Mutations in a minibinder against a Planctomycetales response regulatory domain

The binder covers a largely nonpolar surface, formed by helices, strands and loops, on its target, a response regulatory domain-containing protein from Planctomycetales. All structures and binding effects described here are computed predictions rather than measurements.

Target sequence: MSMPKILVVDDSRTIRSIVERGLRNAGYQVITAADGLEAIELSQLERPDLAVLDICMPFMDGYGFCDELKSFGEPLSSLPIIFLTSIESHALELLGNSLGAYLLKPVNVDELLQVVESVLGKVAGDRAREPA

Starting sequence of the 67-residue minibinder: SFPEMLLVFFLIFRFIKELRRKGKSFAESTEEEFDEFLKENAPGESEEFFRFAKEMYRKALEAERSQ

Initially, the binder's first helix lays Leu6, Phe9, Phe10 and Phe13 across a patch that includes the target's Ile55, Phe83, Leu92 and Leu99, while its third helix reaches the target's His90 and Ala91. Each candidate is made from, and compared with, the best design so far, called the parent. Mutations are always in the binder and carry forward only when a candidate becomes the parent.

(1) In the presence of Arg20 to Ile, Phe26 to Asp and Gln67 to Asp, predicted binding is greatly diminished. Ile20, in the first helix, settles against the target's Ile87. The loop residue Asp26 trades packing on the target's Ala91 for a hydrogen bond to Ser89, and the binder's terminal Asp67 loses the target's His90. Replacing two packing side chains with small charged ones may be costly, but the effects are not separated.

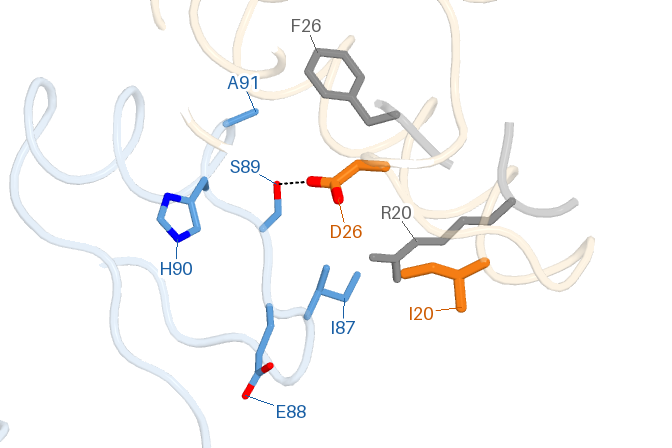
Phe26 to Asp and Arg20 to Ile near target Ile87, Ser89 and Ala91, with old side chains gray, new ones orange and target residues blue. These views use one predicted model apiece and draw its polar contacts as dashes; the text follows the consensus of the predictions, so the two can differ.

(2) Phe10 to Tyr, Leu11 to Arg and Glu45 to Ser together are expected to give a much worse binder. Phe10 packs among the target's Ile55, Phe65, Cys66, Leu69 and Phe83, whereas Tyr10 rests on Met60 instead, suggesting that the nonpolar site disfavors a hydroxyl. Arg11 finds no stable partner, and the loop residue at position 45 loses its salt bridge to the target's Lys70.

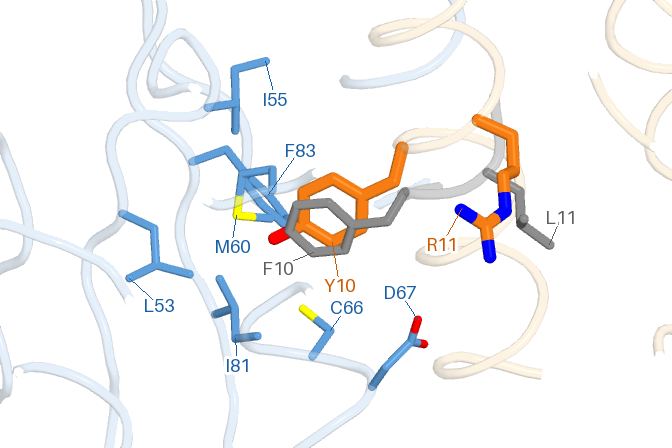
Phe10 to Tyr and Leu11 to Arg, with target Ile55, Met60, Cys66 and Phe83.

(3) With Pro43 to Ile and Glu45 to Tyr, the binder is predicted to hold the target about as firmly, and the parent is kept. Ile43 makes no lasting contact, and Tyr45 only grazes the target's Asp67. Both the Glu45 salt bridge and the packing of binder Leu7 on target Lys70 disappear, so neither seems essential.

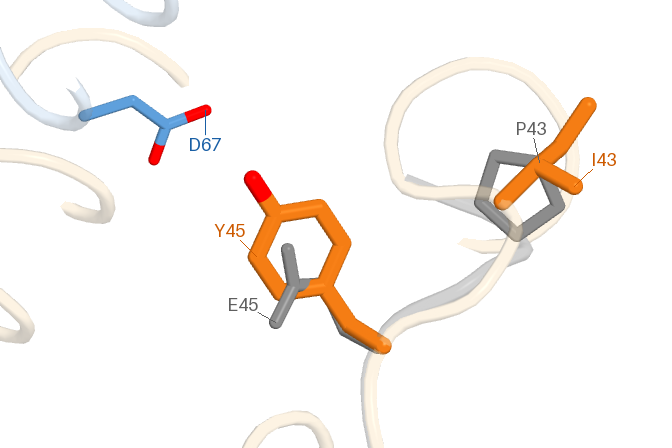
Glu45 to Tyr and Pro43 to Ile near target Asp67, with the old binder superposed on the new pose.

(4) Against the parent, Ala63 to Ser and Glu64 to Gly are predicted to leave a poorer binder. Both lie in the third helix. Position 63 stays at the fringe of the target's His90 and Leu94, while Gly64 gives up hydrogen bonds to the backbone of His90 and Ala91. Both new residues also favor a helix less than those they replace, which may contribute.

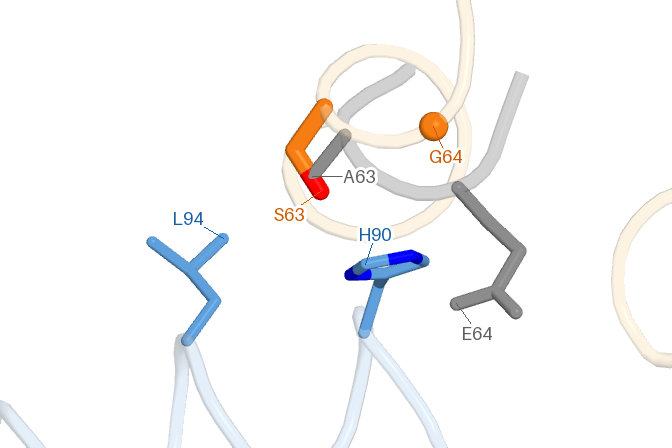
Glu64 to Gly and Ala63 to Ser near target His90 and Leu94, with the old binder superposed on the new pose.

(5) According to the prediction, Phe2 to Tyr, Pro3 to Lys and Leu11 to Phe make the binder much worse at holding the target. At the start of the first helix, Tyr2 keeps the target's Leu99 but loses Ser77, Ser78 and Leu79. Lys3 lies against the target's Ser77 and Lys70, a potentially repulsive neighbor, and Phe11 gains packing on Tyr63. No one mutation can be singled out.

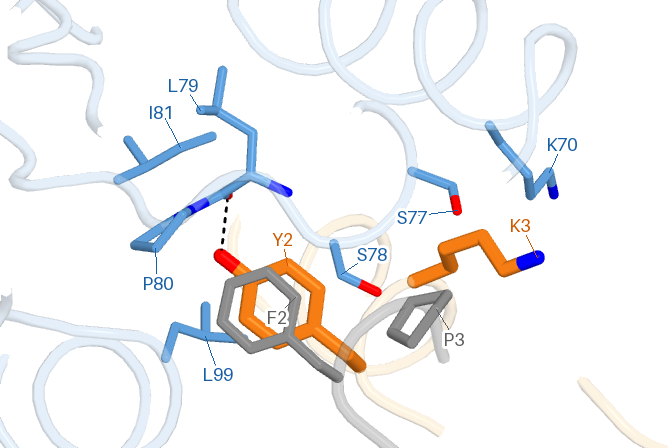
Phe2 to Tyr and Pro3 to Lys, with target Lys70, Ser77, Leu79 and Leu99.

(6) For the candidate carrying Pro3 to Gly and Arg20 to Phe, the computed verdict is impaired binding. Gly3 has no side chain to replace the proline's contact with the target's Ser77. Phe20 finds no steady partner where arginine brushed the target's Ile87 and Glu88, so the pair removes packing without supplying any.

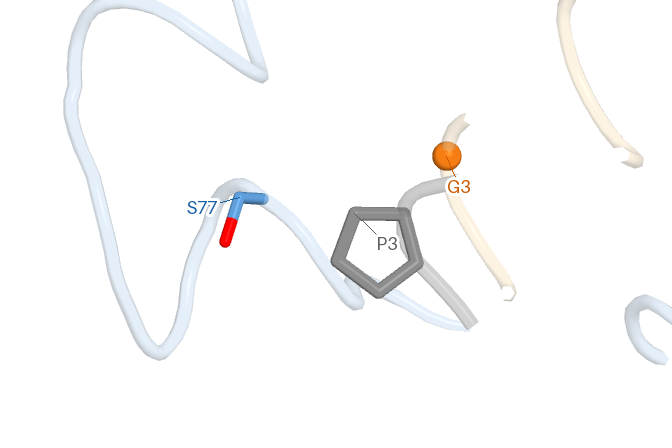
Pro3 to Gly beside target Ser77.

(7) In the presence of Phe10 to Tyr, Glu45 to Trp and Ala60 to Ser, modelled binding is sharply reduced. Tyr10 touches the target's Ile55 and Gly62 but leaves Phe65, Cys66, Leu69 and Phe83. Trp45 merely skims the target's Tyr63, and Ser60, in the third helix, preserves the contact with Ala91. Tyr10 is shared with candidate 2 and is the natural suspect, although neither candidate isolates it.

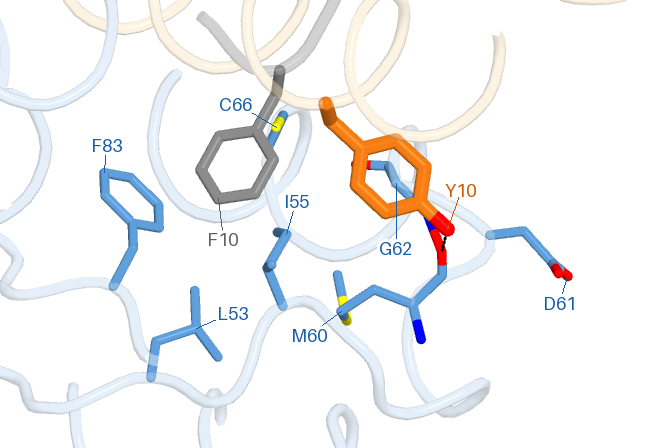
Phe10 to Tyr, with target Ile55, Gly62, Cys66 and Phe83.

(8) Leu7 to Lys and Gln67 to His are expected to give a better binder, which becomes the parent. Leu7 rests on the target's Cys66 and Lys70. Lys7 packs on Tyr63 and Cys66 and forms a salt bridge with the target's Asp67, despite approaching the like charge of Lys70. The binder's His67 retains the contact with target His90, and its Glu45 gains a hydrogen bond to target Tyr63. Lysine's nonpolar stem and charged tip plausibly suit this mixed edge, though the credit belongs to the pair.

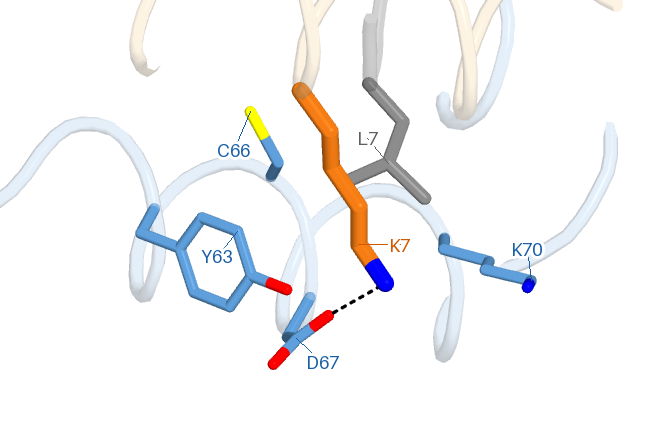
Leu7 to Lys, with target Tyr63, Cys66, Asp67 and Lys70.

(9) With Pro3 to Ile, the binder is predicted to hold the target more firmly, and this candidate is the new parent. In this parent Pro3 touches the target's Lys70 and Ser77; isoleucine keeps both and adds Cys66 and Leu69. The branched side chain probably fills nonpolar space that proline cannot reach. Binder Lys7 also no longer sits close to target Lys70.

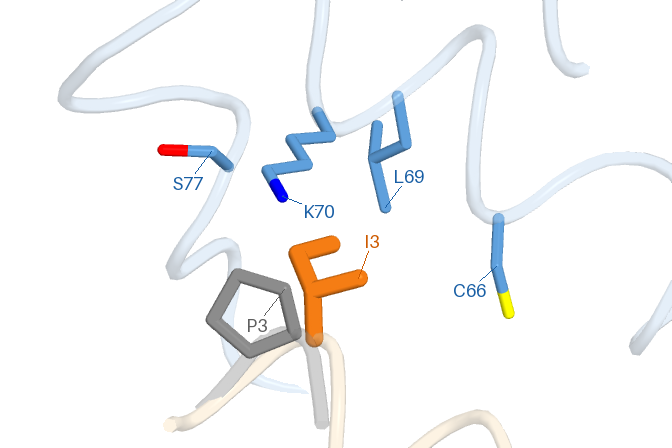
Pro3 to Ile, with target Cys66, Leu69, Lys70 and Ser77.

(10) Against the parent, Glu64 to Thr is predicted to leave binding essentially unchanged, and it is not adopted. The shorter threonine makes only glancing contact with the target's His90 and Ala91. The glutamate's hydrogen bonds to their backbone therefore seem dispensable, at least when a small polar side chain takes its place.

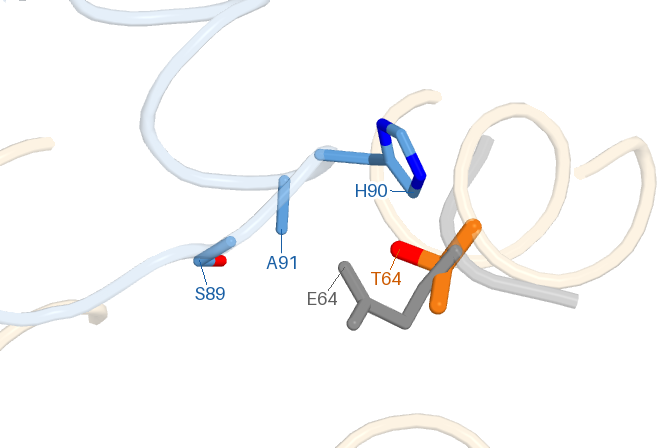
Glu64 to Thr, with target Ser89, His90 and Ala91.

(11) According to the prediction, Phe2 to Trp, Lys17 to Tyr and Glu45 to Val make the binder far worse at holding the target. Trp2 extends its packing to the target's Leu69, Ser77 and Ile81, and Tyr17 keeps Ile87. However, Val45 loses the target's Tyr63, binder Phe10 loses Tyr63 and Phe83, and binder Arg14 loses a salt bridge to Asp61. Extra contact at the helix's start apparently does not offset these losses.

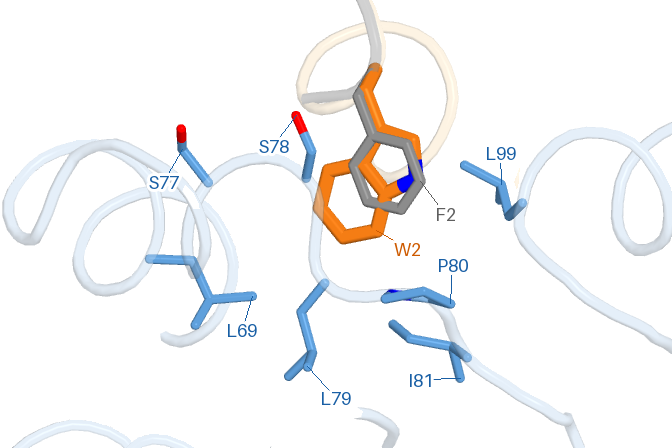
Phe2 to Trp, with target Leu69, Ser77, Leu79, Ile81 and Leu99.

(12) For Phe10 to Gln combined with Glu64 to Asp, the computed verdict is severely impaired binding. The mutations remove a ring packed on the target's Leu53, Gly62, Tyr63, Cys66 and Phe83, and shorten the side chain that reaches the backbone of His90 and Ala91. The binder cannot be placed reliably, so no new contacts can be described.

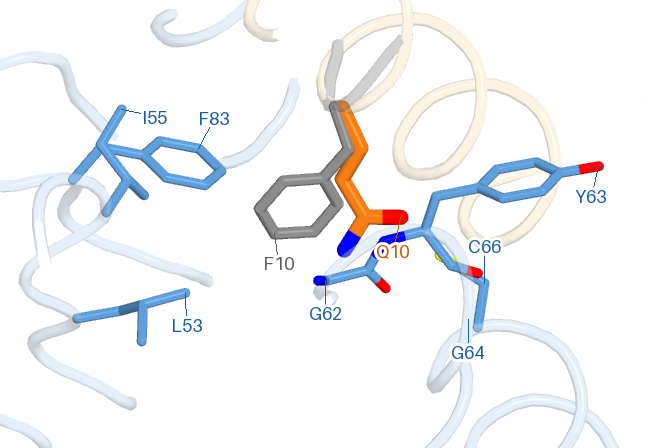
Phe10 to Gln, superposed on the parent's pose, with target Leu53, Tyr63, Cys66 and Phe83.

(13) In the presence of Lys7 to Val and Glu64 to Thr, predicted binding falls steeply. Val7 keeps the target's Cys66 but loses both Tyr63 and the salt bridge to Asp67, while Thr64 again only skirts His90 and Ala91. Since Thr64 alone is neutral in this parent, the loss points to position 7, where valine lacks both reach and charge.

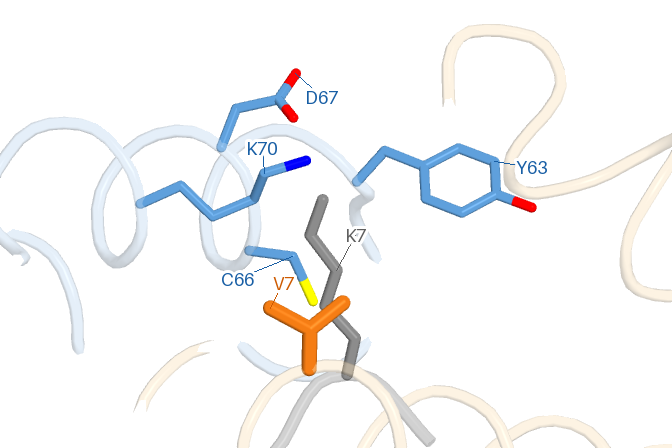
Lys7 to Val, with target Tyr63, Cys66, Asp67 and Lys70.

(14) Glu64 to Tyr is expected to give a much worse binder. Tyrosine loses the backbone hydrogen bonds and hardly meets the target's His90, but the tolerated threonine loses those bonds too. Here binder Phe10 also withdraws from the target's Leu53 and Phe83, so the bulky ring may disturb how the whole binder sits. A new hydrogen bond from binder His67 to target His90 does not compensate.

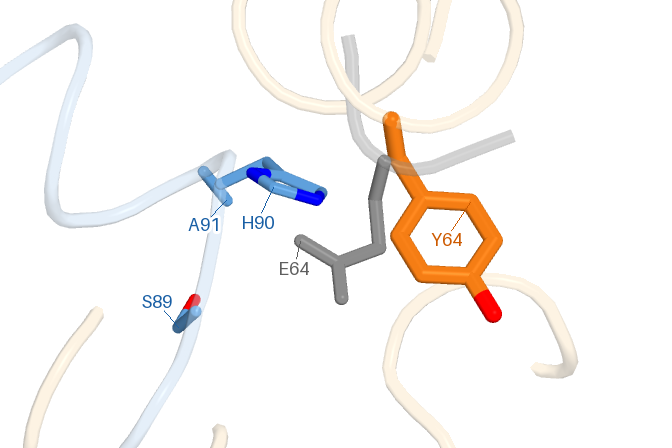
Glu64 to Tyr, with target Ser89, His90 and Ala91.

(15) With Phe10 to Gln alone, the binder is predicted to hold the target far less firmly. Glutamine hydrogen bonds to the backbone of the target's Ile55 and stays against Gly62 and Tyr63, but leaves Leu53, Cys66 and Phe83. Binder Phe2 and Ile3 also lose packing. A polar amide seems a poor substitute for the nonpolar ring, and this mutation could by itself account for candidate 12.

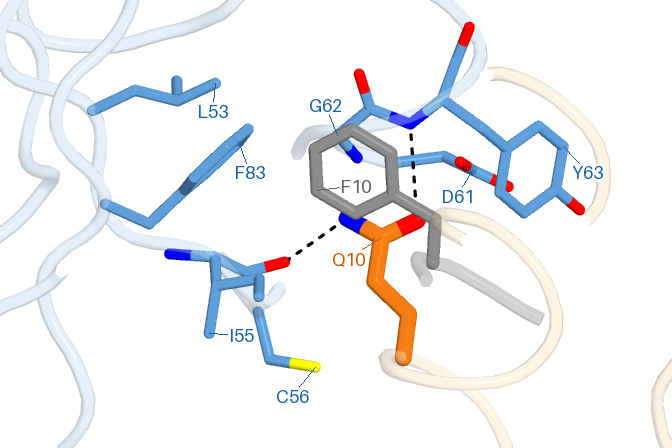
Phe10 to Gln, with target Leu53, Ile55, Gly62, Tyr63 and Phe83.

(16) Against the parent, Phe26 to His is predicted to leave a poorer binder. In this loop, phenylalanine packs on the target's Ala91, which the smaller, more polar histidine scarcely reaches. Aspartate also loses that packing in candidate 1, suggesting a preference for a large nonpolar group.

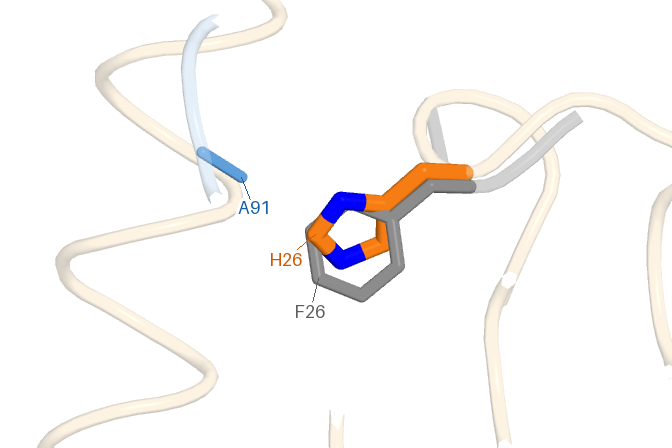
Phe26 to His beside target Ala91.

(17) According to the prediction, Ile12 to Leu and Glu45 to Val make the binder worse at holding the target. In the first helix, Leu12 keeps the target's Leu92 but exchanges Leu95 for Ala91. Val45 cannot hydrogen bond to the target's Tyr63. The binder's Phe10 and Arg14 lose the same contacts as in candidate 11, which hints at the shared valine without establishing it as the cause.

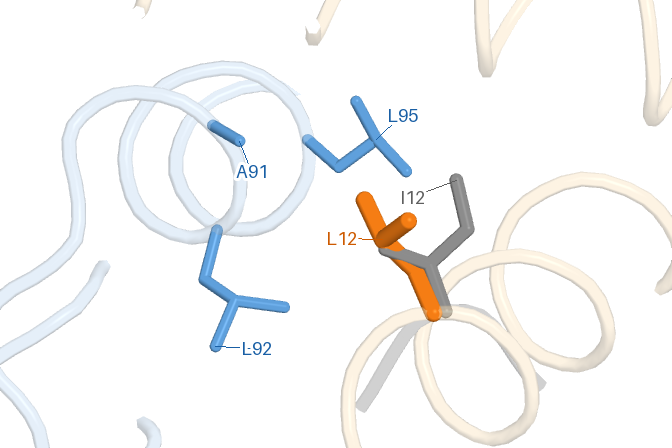
Ile12 to Leu, with target Ala91, Leu92 and Leu95.

(18) For Phe2 to His, Ile12 to Val and Phe13 to Leu, the computed verdict is improved binding, and all three pass into the new parent. His2 preserves packing on the target's Ser78, Leu79 and Leu99 and adds a hydrogen bond to the Leu79 backbone. Val12 keeps the target's Leu92 and Leu95, while Leu13 keeps Ile55 and Leu92 but releases Ile87. The new bond may help, but the mutations are not separated, and the contacts explain the gain only partly, since binder Leu6 and Phe10 lose some packing.

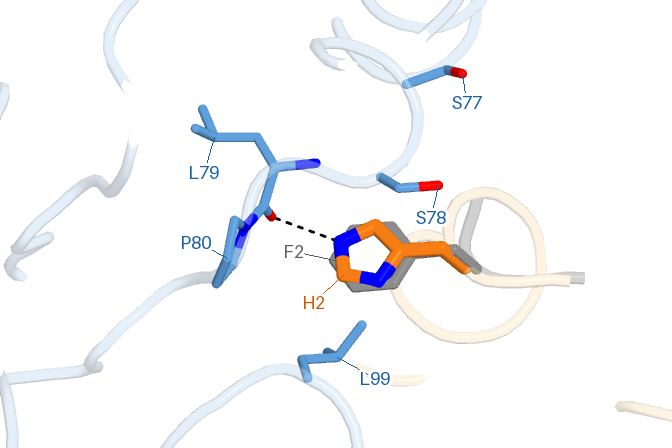
Phe2 to His, with target Ser78, Leu79 and Leu99.

(19) In the presence of Glu64 to Gly, predicted binding is diminished, and the parent stands. Glycine loses the hydrogen bonds to the target's His90 and Ala91 backbone and only grazes His90. Because threonine is tolerated without those bonds in an earlier parent, a more flexible third helix is a plausible cause, here and in candidate 4.

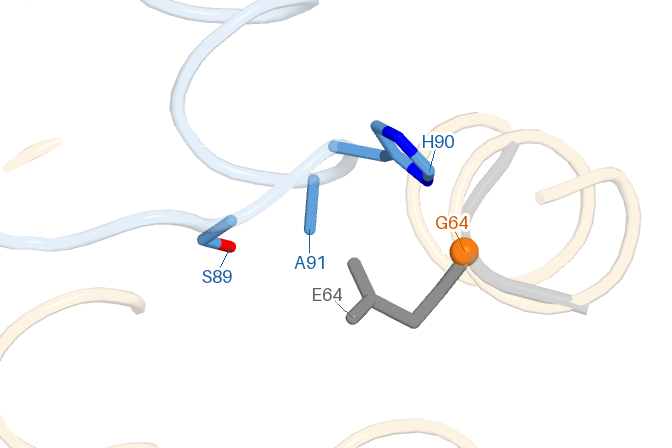
Glu64 to Gly, with target Ser89, His90 and Ala91.

The best design overall is candidate 18, which carries Phe2 to His, Pro3 to Ile, Leu7 to Lys, Ile12 to Val, Phe13 to Leu and Gln67 to His. It is predicted to bind far better than the starting design, with a confidently modelled interface.

Final sequence: SHIEMLKVFFLVLRFIKELRRKGKSFAESTEEEFDEFLKENAPGESEEFFRFAKEMYRKALEAERSH

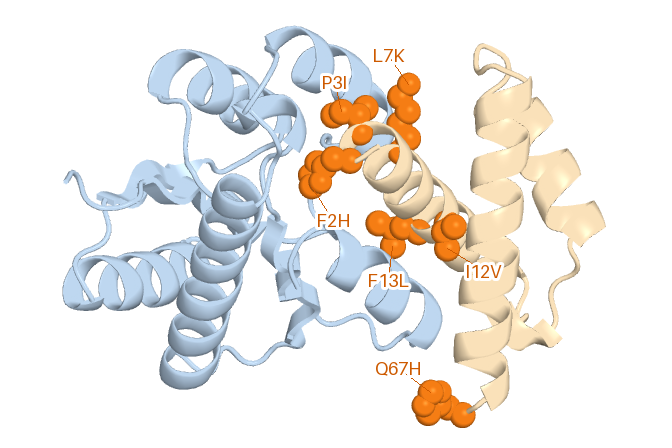
The final complex, with the target pale blue, the binder pale orange and side chains that differ from the start as orange spheres.

The predictions favor a binder whose first helix presents a nonpolar face to the target's Ile55, Leu92, Leu95 and Leu99 and their neighbors. Binder Leu6 and Phe9 pack there throughout but are never mutated, and the smaller Val12 and Leu13 suffice alongside His2. Position 10 favors phenylalanine, which finally rests on the target's Gly62 and Tyr63. Position 3 favors a branched nonpolar side chain reaching the target's Cys66 and Leu69, and position 26 a nonpolar ring on Ala91.

Around this face, the favored design matches polar groups to specific partners: binder Lys7 to target Asp67, Arg14 to Asp61, Glu45 to Tyr63 and His2 to the Leu79 backbone. Position 64, facing the target's His90 and Ala91, accepts glutamate or threonine. The predictions argue against glutamine at binder position 10, valine at 7, histidine at 26, and glycine or tyrosine at 64. Tyrosine at 10 and valine at 45 are also disfavored, though only in combination with other mutations.